# Tuning an antibody against a Sphingobium quinol monooxygenase

How does an antibody hold a surface made of small alanines, prolines and a few greasy side chains, with charged arginines alongside? It has to cover the nonpolar parts closely without stranding polar groups away from water. That is the problem posed by this helix-and-loop site on a putative quinol monooxygenase from Sphingobium.

The target sequence: MIARHYIIHARQGEEKSVKAGLVELVELARSTPGCRGIDLLHDLDNGCRFFFLETWESVEAHKSAVNPDASALLARLIPLFDGRPEAAYCGKVSTA

The starting antibody Fv: VH: EVQLVQSGAEVKKPGESLKISCKASGYSLAKDFIGWVRQMPGKGLEWMGIIYPYDSFTRYSPSFQGQVTISADKSISTAYLQWSSLKASDTAMYYCARIDLLDFVIDYWGQGTLVTVSS VL: DIQMTQSPSSLSASVGDRVTITCQASQDIKKWLNWYQQKPGKAPKLLIYDAGKLMTGVPSRFSGSGSGTDFTLTISSLQPEDIATYYCQQDEFPTPYTFGQGTKVEIK

Modelled complex:
């Protein structure tokens, strides 16, 4: 089990559109083989900033995943972002 | 094995139309974008635009908007670059490239298609 | 568009020399900077992505560094097979991708 962590910034004035699109993306993407769950968080101090937190079986499962409907939605959302999303693969270090 | 195989070299005259192809294999077409890059003789690399072949969503570099058409046929895993009226200044090597949808990196390149436009 | 300016446009060095190529972006692109190697008659090959991450199979003599607007590709000990043109490229998508003008590396 690994996490795929994204930090996404909406262009100013696109916050509602990006939020709505990311909510839809969660629904489309969470059923992808190898995906164990997705949490979408909205930064309480920065209305343009979102955290898209995925849990996957492995890095390989994420890299090989195919979900055309989710990919098509993502491709259309990216132009509404303020720059490229930051991303990382993360391993669990502690649960305390 | 991921491969991008492009159509063969072309010799054309100014004013003629042309459509060159890039056939993808070894991966699911739904995973990635295909992009096009121009390299004029003795010059550097120029980004032309990108297509998501699964639904034909396209974006062009501003300098190429209206100058070329990028299209795809997902049933045969093929992307296209097309001119309605070639100019001598279109003489160049044209590469297709695969762009990872999630981390945006160009990780595979086609072999290139040389287009020569002369009278 | 984000302009990418490479320096130098060409260089000659001896086998074993340390070679440094720089790339400057016209605006902050964070770490979204890649380096490509292109040998004559061949398609470009990705060497380094995200400013400093080496592609699998690329020799460890290649390294990248930098962030923001200023980036560096280093070849710690130049080898004969490293004769090529090197390009930096920004991938601050959805901004259109742009390449530096290239740096031609030769053996003297």
């Amino acid at each position: 089990m690994i996490a795929r962590h994204y930090i996404i910034h909406a262009r100013q004035g696109e916050e509602k559109s990006v939020k709505a699109g990311l909510v839809e993306l969660v629904e489309l993407a969470r059923s992808t083989p190898g995906c164990r769950g997705i949490d979408l968080l909205h930064d309480l101090d920065n209305g343009c900033r979102f955290f898209f937190l995925e849990t996957w079986e492995s890095v390989e499962a994420h890299k090989s995943a195919v979900n055309p409907d989710a990919s098509a939605l993502l491709a259309r959302l990216i132009p509404l972002f303020d720059g490229r999303p930051e991303a990382a693969y993360c391993g669990k270090v502690s649960t305390a | 094995e991921v491969q991008l195989v492009q159509s063969g070299a072309e010799v054309k005259k100014p004013g003629e139309s042309l459509k060159i192809s890039c056939k993808a294999s070894g991966y699911s077409l739904a995973k990635d974008f295909i992009g096009w890059v121009r390299q004029m003789p003795g010059k550097g690399l120029e980004w032309m635009g990108i297509i998501y072949p699964y639904d034909s969503f396209t974006r062009y570099s501003p300098s190429f908007q209206g100058q070329v058409t990028i299209s795809a046929d997902k049933s045969i895993s093929t992307a296209y670059l097309q001119w309605s009226s070639l100019k001598a200044s279109d003489t160049a090597m044209y590469y297709c490239a695969r762009i990872d949808l999630l981390d945006f990196v160009i990780d595979y390149w086609g072999q290139g298609t040389l287009v020569t436009v002369s009278s | 568009d984000i302009q990418m300016t490479q320096s130098p446009s060409s260089l000659s060095a001896s086998v074993g020399d340390r070679v440094t190529i720089t790339c400057q972006a016209s605006q902050d692109i964070k770490k979204w900077l890649n380096w490509y190697q292109q040998k004559p008659g061949k398609a470009p090959k990705l060497l380094i992505y995200d400013a400093g991450k080496l592609m699998t199979g690329v020799p460890s003599r290649f390294s990248g560094s930098g962030s923001g607007t200023d980036f560096t590709l280093t070849i710690s000990s130049l080898q004969p097979e490293d004769i090529a043109t090197y390009y930096c490229q920004q991938d601050e998508f959805p901004t259109p991708y742009t390449f530096g003008q290239g740096t031609k590396v030769e053996i003297k």

All structures and binding outcomes here come from a model, and none is measured. Antibody residues are labelled VH or VL and numbered sequentially along each chain. Each variant is compared with the parent sequence, the best design up to that point.

## VH A30R + VH D103Y + VL F93W

VH A30 rests on target P68, and VH D103 makes a backbone hydrogen bond to target R84. VL F93 touches target I78 and pairs backbones with R84. When it comes to these mutations, predicted binding gets worse.

The VH positions keep their contacts, but VL W93 shifts to target R11 and D82, and VH loses touch with target V66. The added bulk may nudge the antibody out of position.

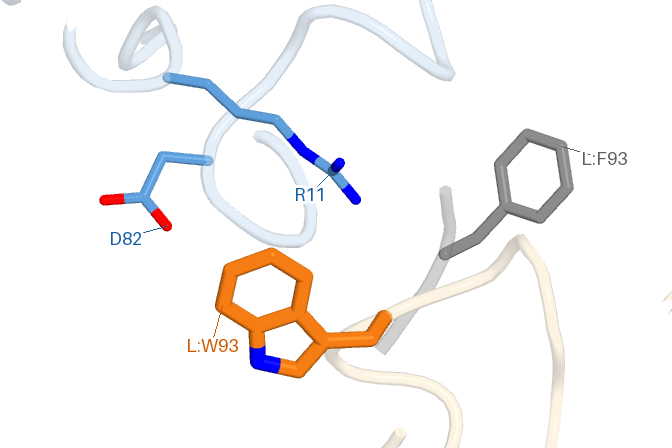
VL F93W near target R11 and D82, with the old binder laid onto the new pose; in close-ups, old side chains are gray, new ones orange and target residues blue. Throughout, dashed lines are the polar contacts of just the one model drawn; some don't hold up in repeat predictions, and the text doesn't count them.

## VH Y54I + VH R59Q + VH D103M

VH Y54 and R59 lie against target P68 and P79 respectively, while VH D103 bonds to target R84. If these mutations go ahead, the parent sequence is expected to be the far better binder.

The model cannot place this variant reliably. Shrinking the side chains that cover the prolines may be costly, though no single mutation can be blamed.

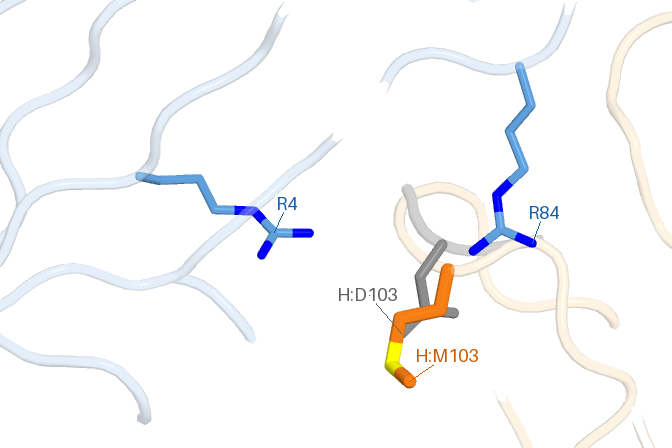
VH D103M with target R4 and R84, the variant laid onto the earlier design's pose.

## VH D55W + VH F57A + VL D50S

VH D55 and VL D50 form salt bridges with target R76 and R84 respectively. VH F57 spans target A75, R76 and P79. Here is the call: predicted binding is sharply down.

No dependable complex emerges. Removing a broad aromatic contact along with charge pairing plausibly leaves too little grip.

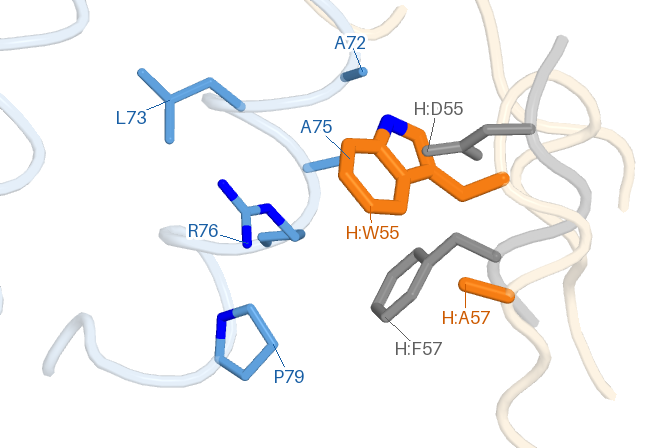
VH D55W + VH F57A with target A72, L73, A75, R76 and P79.

## VH A30T + VL E92P + VL F93Y

VH A30 meets target P68, VL E92 hydrogen-bonds to the target R84 backbone, and VL F93 touches target I78 and R84. These mutations put modelled binding below the parent's.

VH T30 only grazes target S71. VL Y93 covers target I78, P79 and G83, but VL P92 makes no lasting contact. Proline lacks a backbone NH and restricts the loop, which may spoil the pairing with R84.

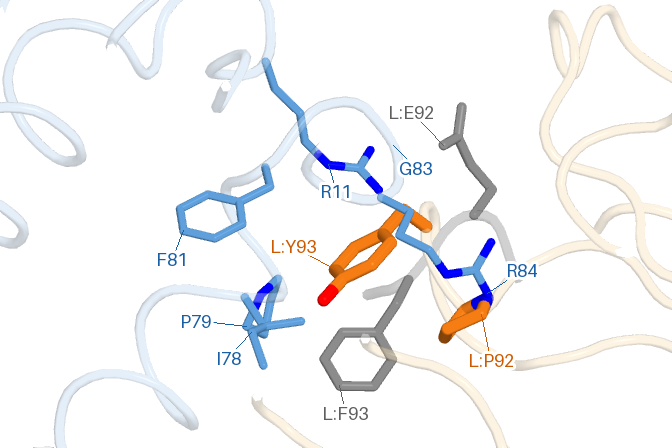
VL E92P + VL F93Y near target I78, P79, G83 and R84, with the old binder laid onto the new pose.

## VH F57L + VH L101Y + VH D103N

VH F57 covers target A75, R76 and P79, VH L101 fits against target S71, L74 and A75, and VH D103 bonds to target R84. With these mutations in place, predicted binding falls steeply.

The variant's placement is uncertain. Leucine may cover less of the helix than a flat ring does, and tyrosine may crowd the space at VH 101.

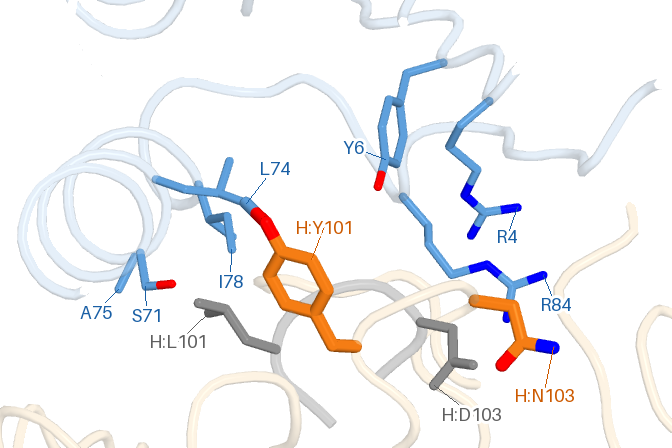
VH L101Y + VH D103N with target residues including S71, L74, A75 and R84.

## VH A30V + VH D103T + VL D91N

VH A30 touches target P68. VH D103 and VL D91 both engage target R84, by a backbone hydrogen bond and a salt bridge respectively. This variant is a predicted improvement and becomes the parent sequence.

VH V30 stays on P68, VH T103 leans against R84, and VL N91 only brushes it. VH L102 gains target Y6, while VL F93 leaves target I78. With VL D50 still paired to the arginine, further acids may not repay the cost of shedding their water.

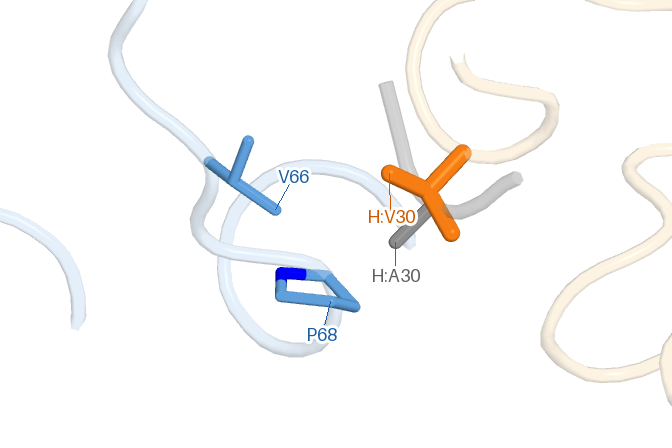
VH A30V with target V66 and P68.

## VL W32Y + VL G52S + VL E92T

VL W32 lies against target R84, and VL G52 has no stable contact. VL E92 now touches target G83 and hydrogen-bonds to the R84 backbone. For this combination, computed binding gets worse.

VL Y32 still meets R84, and VL S52 stays clear. VL T92 keeps the backbone pairing but loses G83 and the additional hydrogen bond, so the shorter side chain probably holds this loop less well.

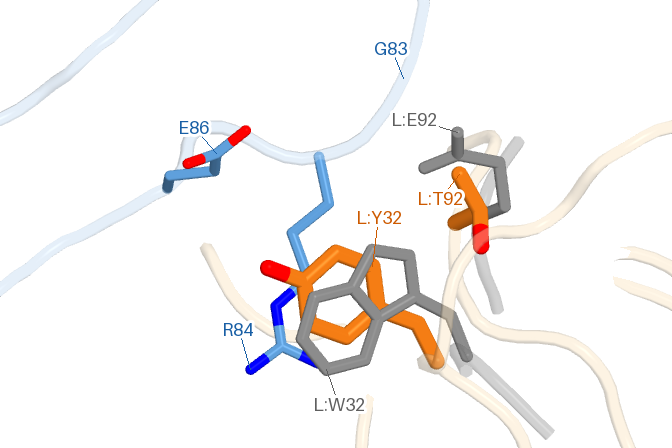
VL W32Y + VL E92T with target G83, R84 and E86.

## VL W32Y + VL E92T + VL P94T

VL W32 and E92 hold target R84, and VL P94 rests on target I78. If these mutations go in, the parent is predicted to bind far better.

VL Y32 remains on R84, but VL T92 disengages and VL T94 only skims target R11 and F81. VL F93 picks up I78 and R84. Changing positions 92 and 94 together may reshape their loop.

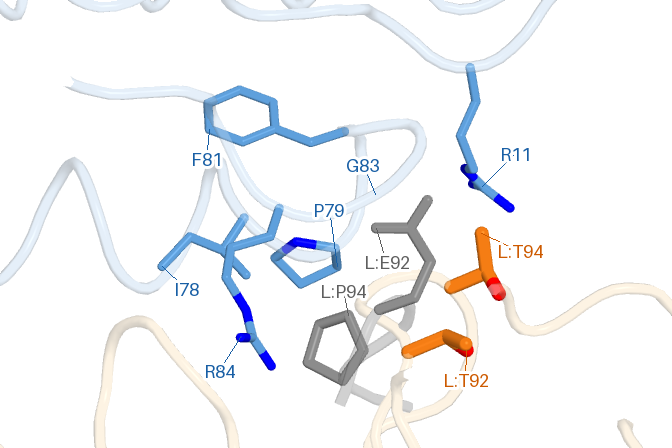
VL E92T + VL P94T with target residues including R11, I78, F81 and R84.

## VH F33W + VH F104E + VL P94T

VH F33 sits on target A75, while VH F104 and VL P94 both touch target I78. The call here: predicted binding is up, and all these mutations carry forward.

VH W33 stays on A75, while VH E104 and VL T94 only graze I78. VH V30, F57 and L101 gain target V66, P79 and A75 respectively. The larger ring may seat the helix better, but its effect is not isolated. VL P94T is evidently tolerable here, with VL W32 and E92 intact.

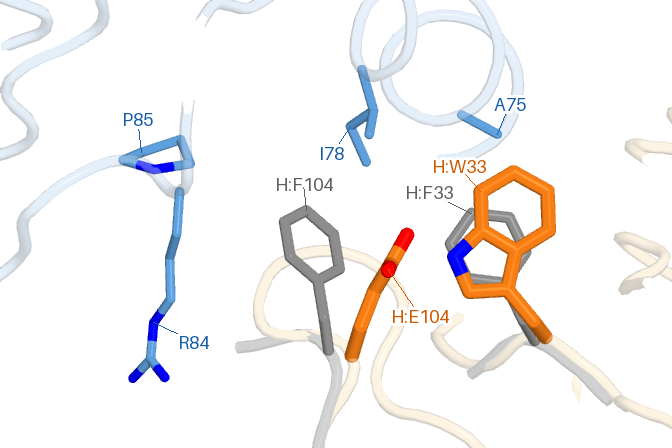
VH F33W + VH F104E with target A75, I78, R84 and P85.

## VH F57N + VL E92I + VL F93L

VH F57 covers target A75, R76 and P79. VL E92 holds target G83 and R84, while VL F93 just brushes target D82 and G83. This set leaves modelled binding far below the parent's.

VH N57 hardly reaches the helix, VL I92 loses the R84 hydrogen bonds, and VL L93 makes no lasting contact. The grip probably loosens on helix and loop at once.

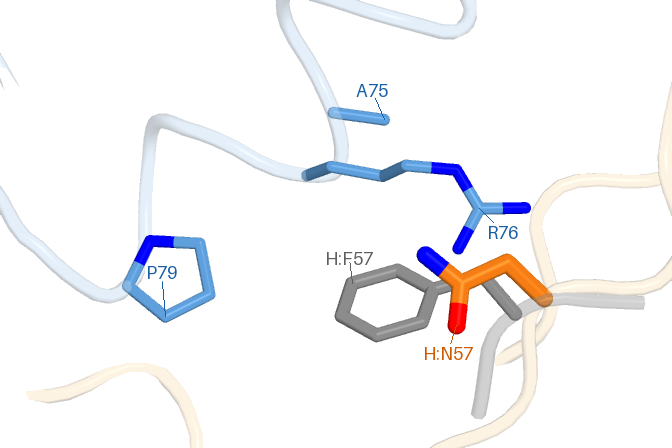
VH F57N with target A75, R76 and P79.

## VH Y52H + VH F57Y + VH V105L

VH Y52 lies along target S71, A72 and A75, beside VH F57 on A75, R76 and P79. VH V105 grazes target R84. With these mutations, predicted binding falls a long way.

VH H52 keeps the tyrosine's contacts, and VH L105 has no steady partner. VH Y57 loses P79, perhaps because its hydroxyl fits poorly in this nonpolar contact.

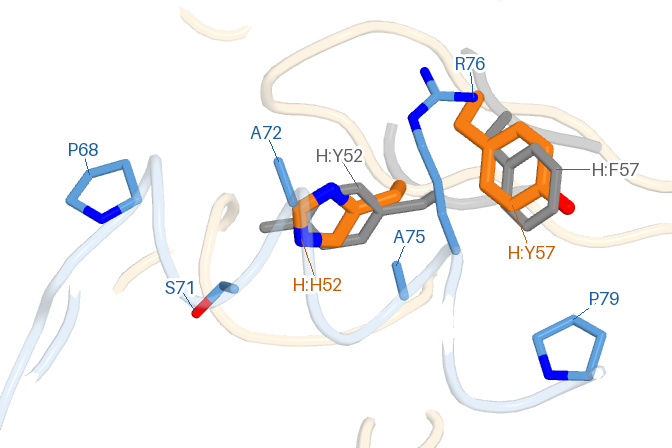
VH Y52H + VH F57Y with target P68, S71, A72, A75, R76 and P79.

## VH F57Y + VL W32Y + VL M55W

VH F57 spans target A75, R76 and P79, VL W32 meets target R84, and VL M55 has no stable contact. This variant is predicted to be a major setback.

VL Y32 adds target G83 and a hydrogen bond to the R84 backbone, while VL W55 stays clear. Yet VH Y57 again misses P79, and VH R59 loses it too. The repetition suggests that covering this proline matters.

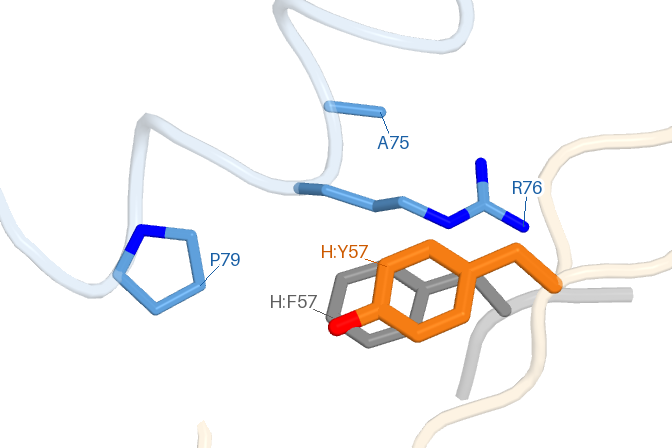
VH F57Y with target A75, R76 and P79.

## VH Y52A + VL E92I + VL F93I

VH Y52 covers target S71, A72 and A75. VL E92 bonds to target R84, and VL F93 skims target D82 and G83. When it comes to this set, expected binding gets much worse.

The model finds no trustworthy arrangement. Alanine probably leaves a gap over the helix, and isoleucine cannot reproduce glutamate's side-chain hydrogen bonding.

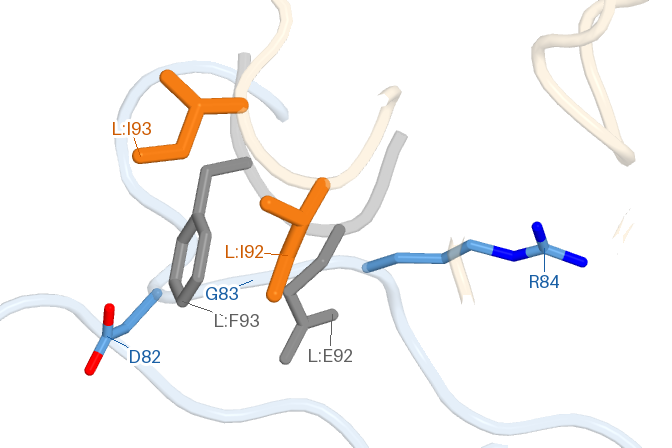
VL E92I + VL F93I near target D82, G83 and R84, the variant laid onto the earlier design's pose.

## VH V30Y + VH F57V + VH R59M

VH V30 touches target V66 and P68, while VH F57 and R59 share target P79, with F57 also on A75 and R76. If these mutations are made, the parent is expected to bind far better.

There is no reliable complex to inspect. Both partners of P79 shrink, and tyrosine may be too large at VH 30.

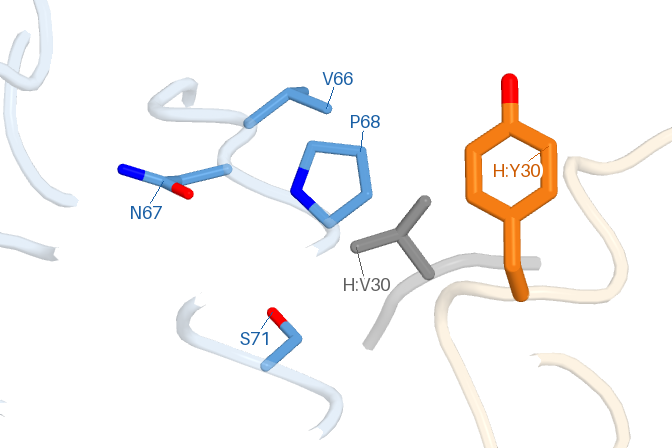
VH V30Y with target V66, N67, P68 and S71.

## VH Y52H + VH D55S + VL F93G

VH Y52 covers target S71, A72 and A75, VH D55 pairs with target R76, and VL F93 lightly touches target D82 and G83. The call: predicted binding is up, and this variant becomes the parent.

VH H52 preserves its contacts, VH S55 trades the salt bridge for target A72, and VL G93 makes no steady contact. The contacts do not readily explain the gain, though glycine may relax its loop. Histidine's acceptability here strengthens the suspicion that VH F57Y hurt their earlier combination.

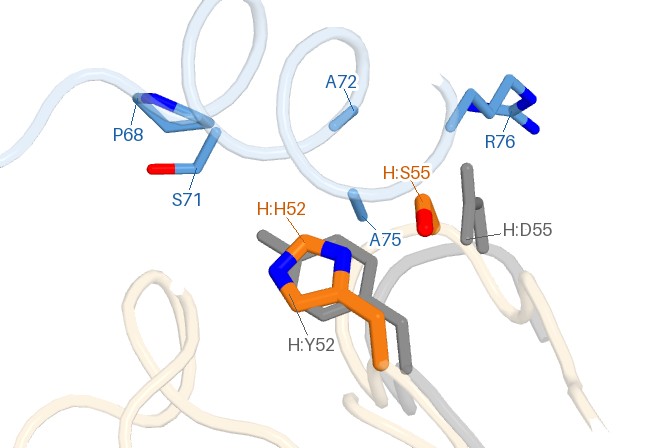
VH Y52H + VH D55S with target P68, S71, A72, A75 and R76.

## The resulting design

The best design carries VH A30V + F33W + Y52H + D55S + D103T + F104E and VL D91N + F93G + P94T. It is predicted to bind far better than the starting antibody, with a confidently modelled interface.

Its sequence: VH: EVQLVQSGAEVKKPGESLKISCKASGYSLVKDWIGWVRQMPGKGLEWMGIIHPYSSFTRYSPSFQGQVTISADKSISTAYLQWSSLKASDTAMYYCARIDLLTEVIDYWGQGTLVTVSS VL: DIQMTQSPSSLSASVGDRVTITCQASQDIKKWLNWYQQKPGKAPKLLIYDAGKLMTGVPSRFSGSGSGTDFTLTISSLQPEDIATYYCQQNEGTTPYTFGQGTKVEIK

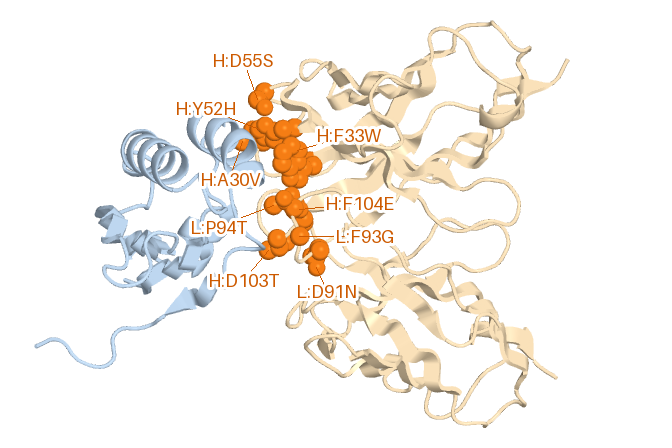
The whole final complex, with the target pale blue, the binder pale orange and side chains that differ from the start as orange spheres.

## What this target wants

The predictions favor close packing along the target helix: rings at VH 33 and 52 around target A75, phenylalanine at VH 57 and arginine at VH 59 over target P79, and leucines at VH 101 and 102 against target L74. Compact VH V30 and aromatic VH Y54 cover target P68, while VH K31 hydrogen-bonds to the nearby backbone.

Around target R84, they favor VL W32 and VH T103 for packing, VL D50 for the salt bridge and VL E92 for hydrogen bonds to the backbone. The acids at VH 55 and VL 91 appear dispensable, as does the ring at VL 93.

Avoid replacing VH F57, even with tyrosine, or VL E92, since every variant that does so is predicted to bind worse. Bulk at VH 30 and changes to VH R59 or VL W32 also look risky. Because mutations always come in groups, these preferences remain inferences.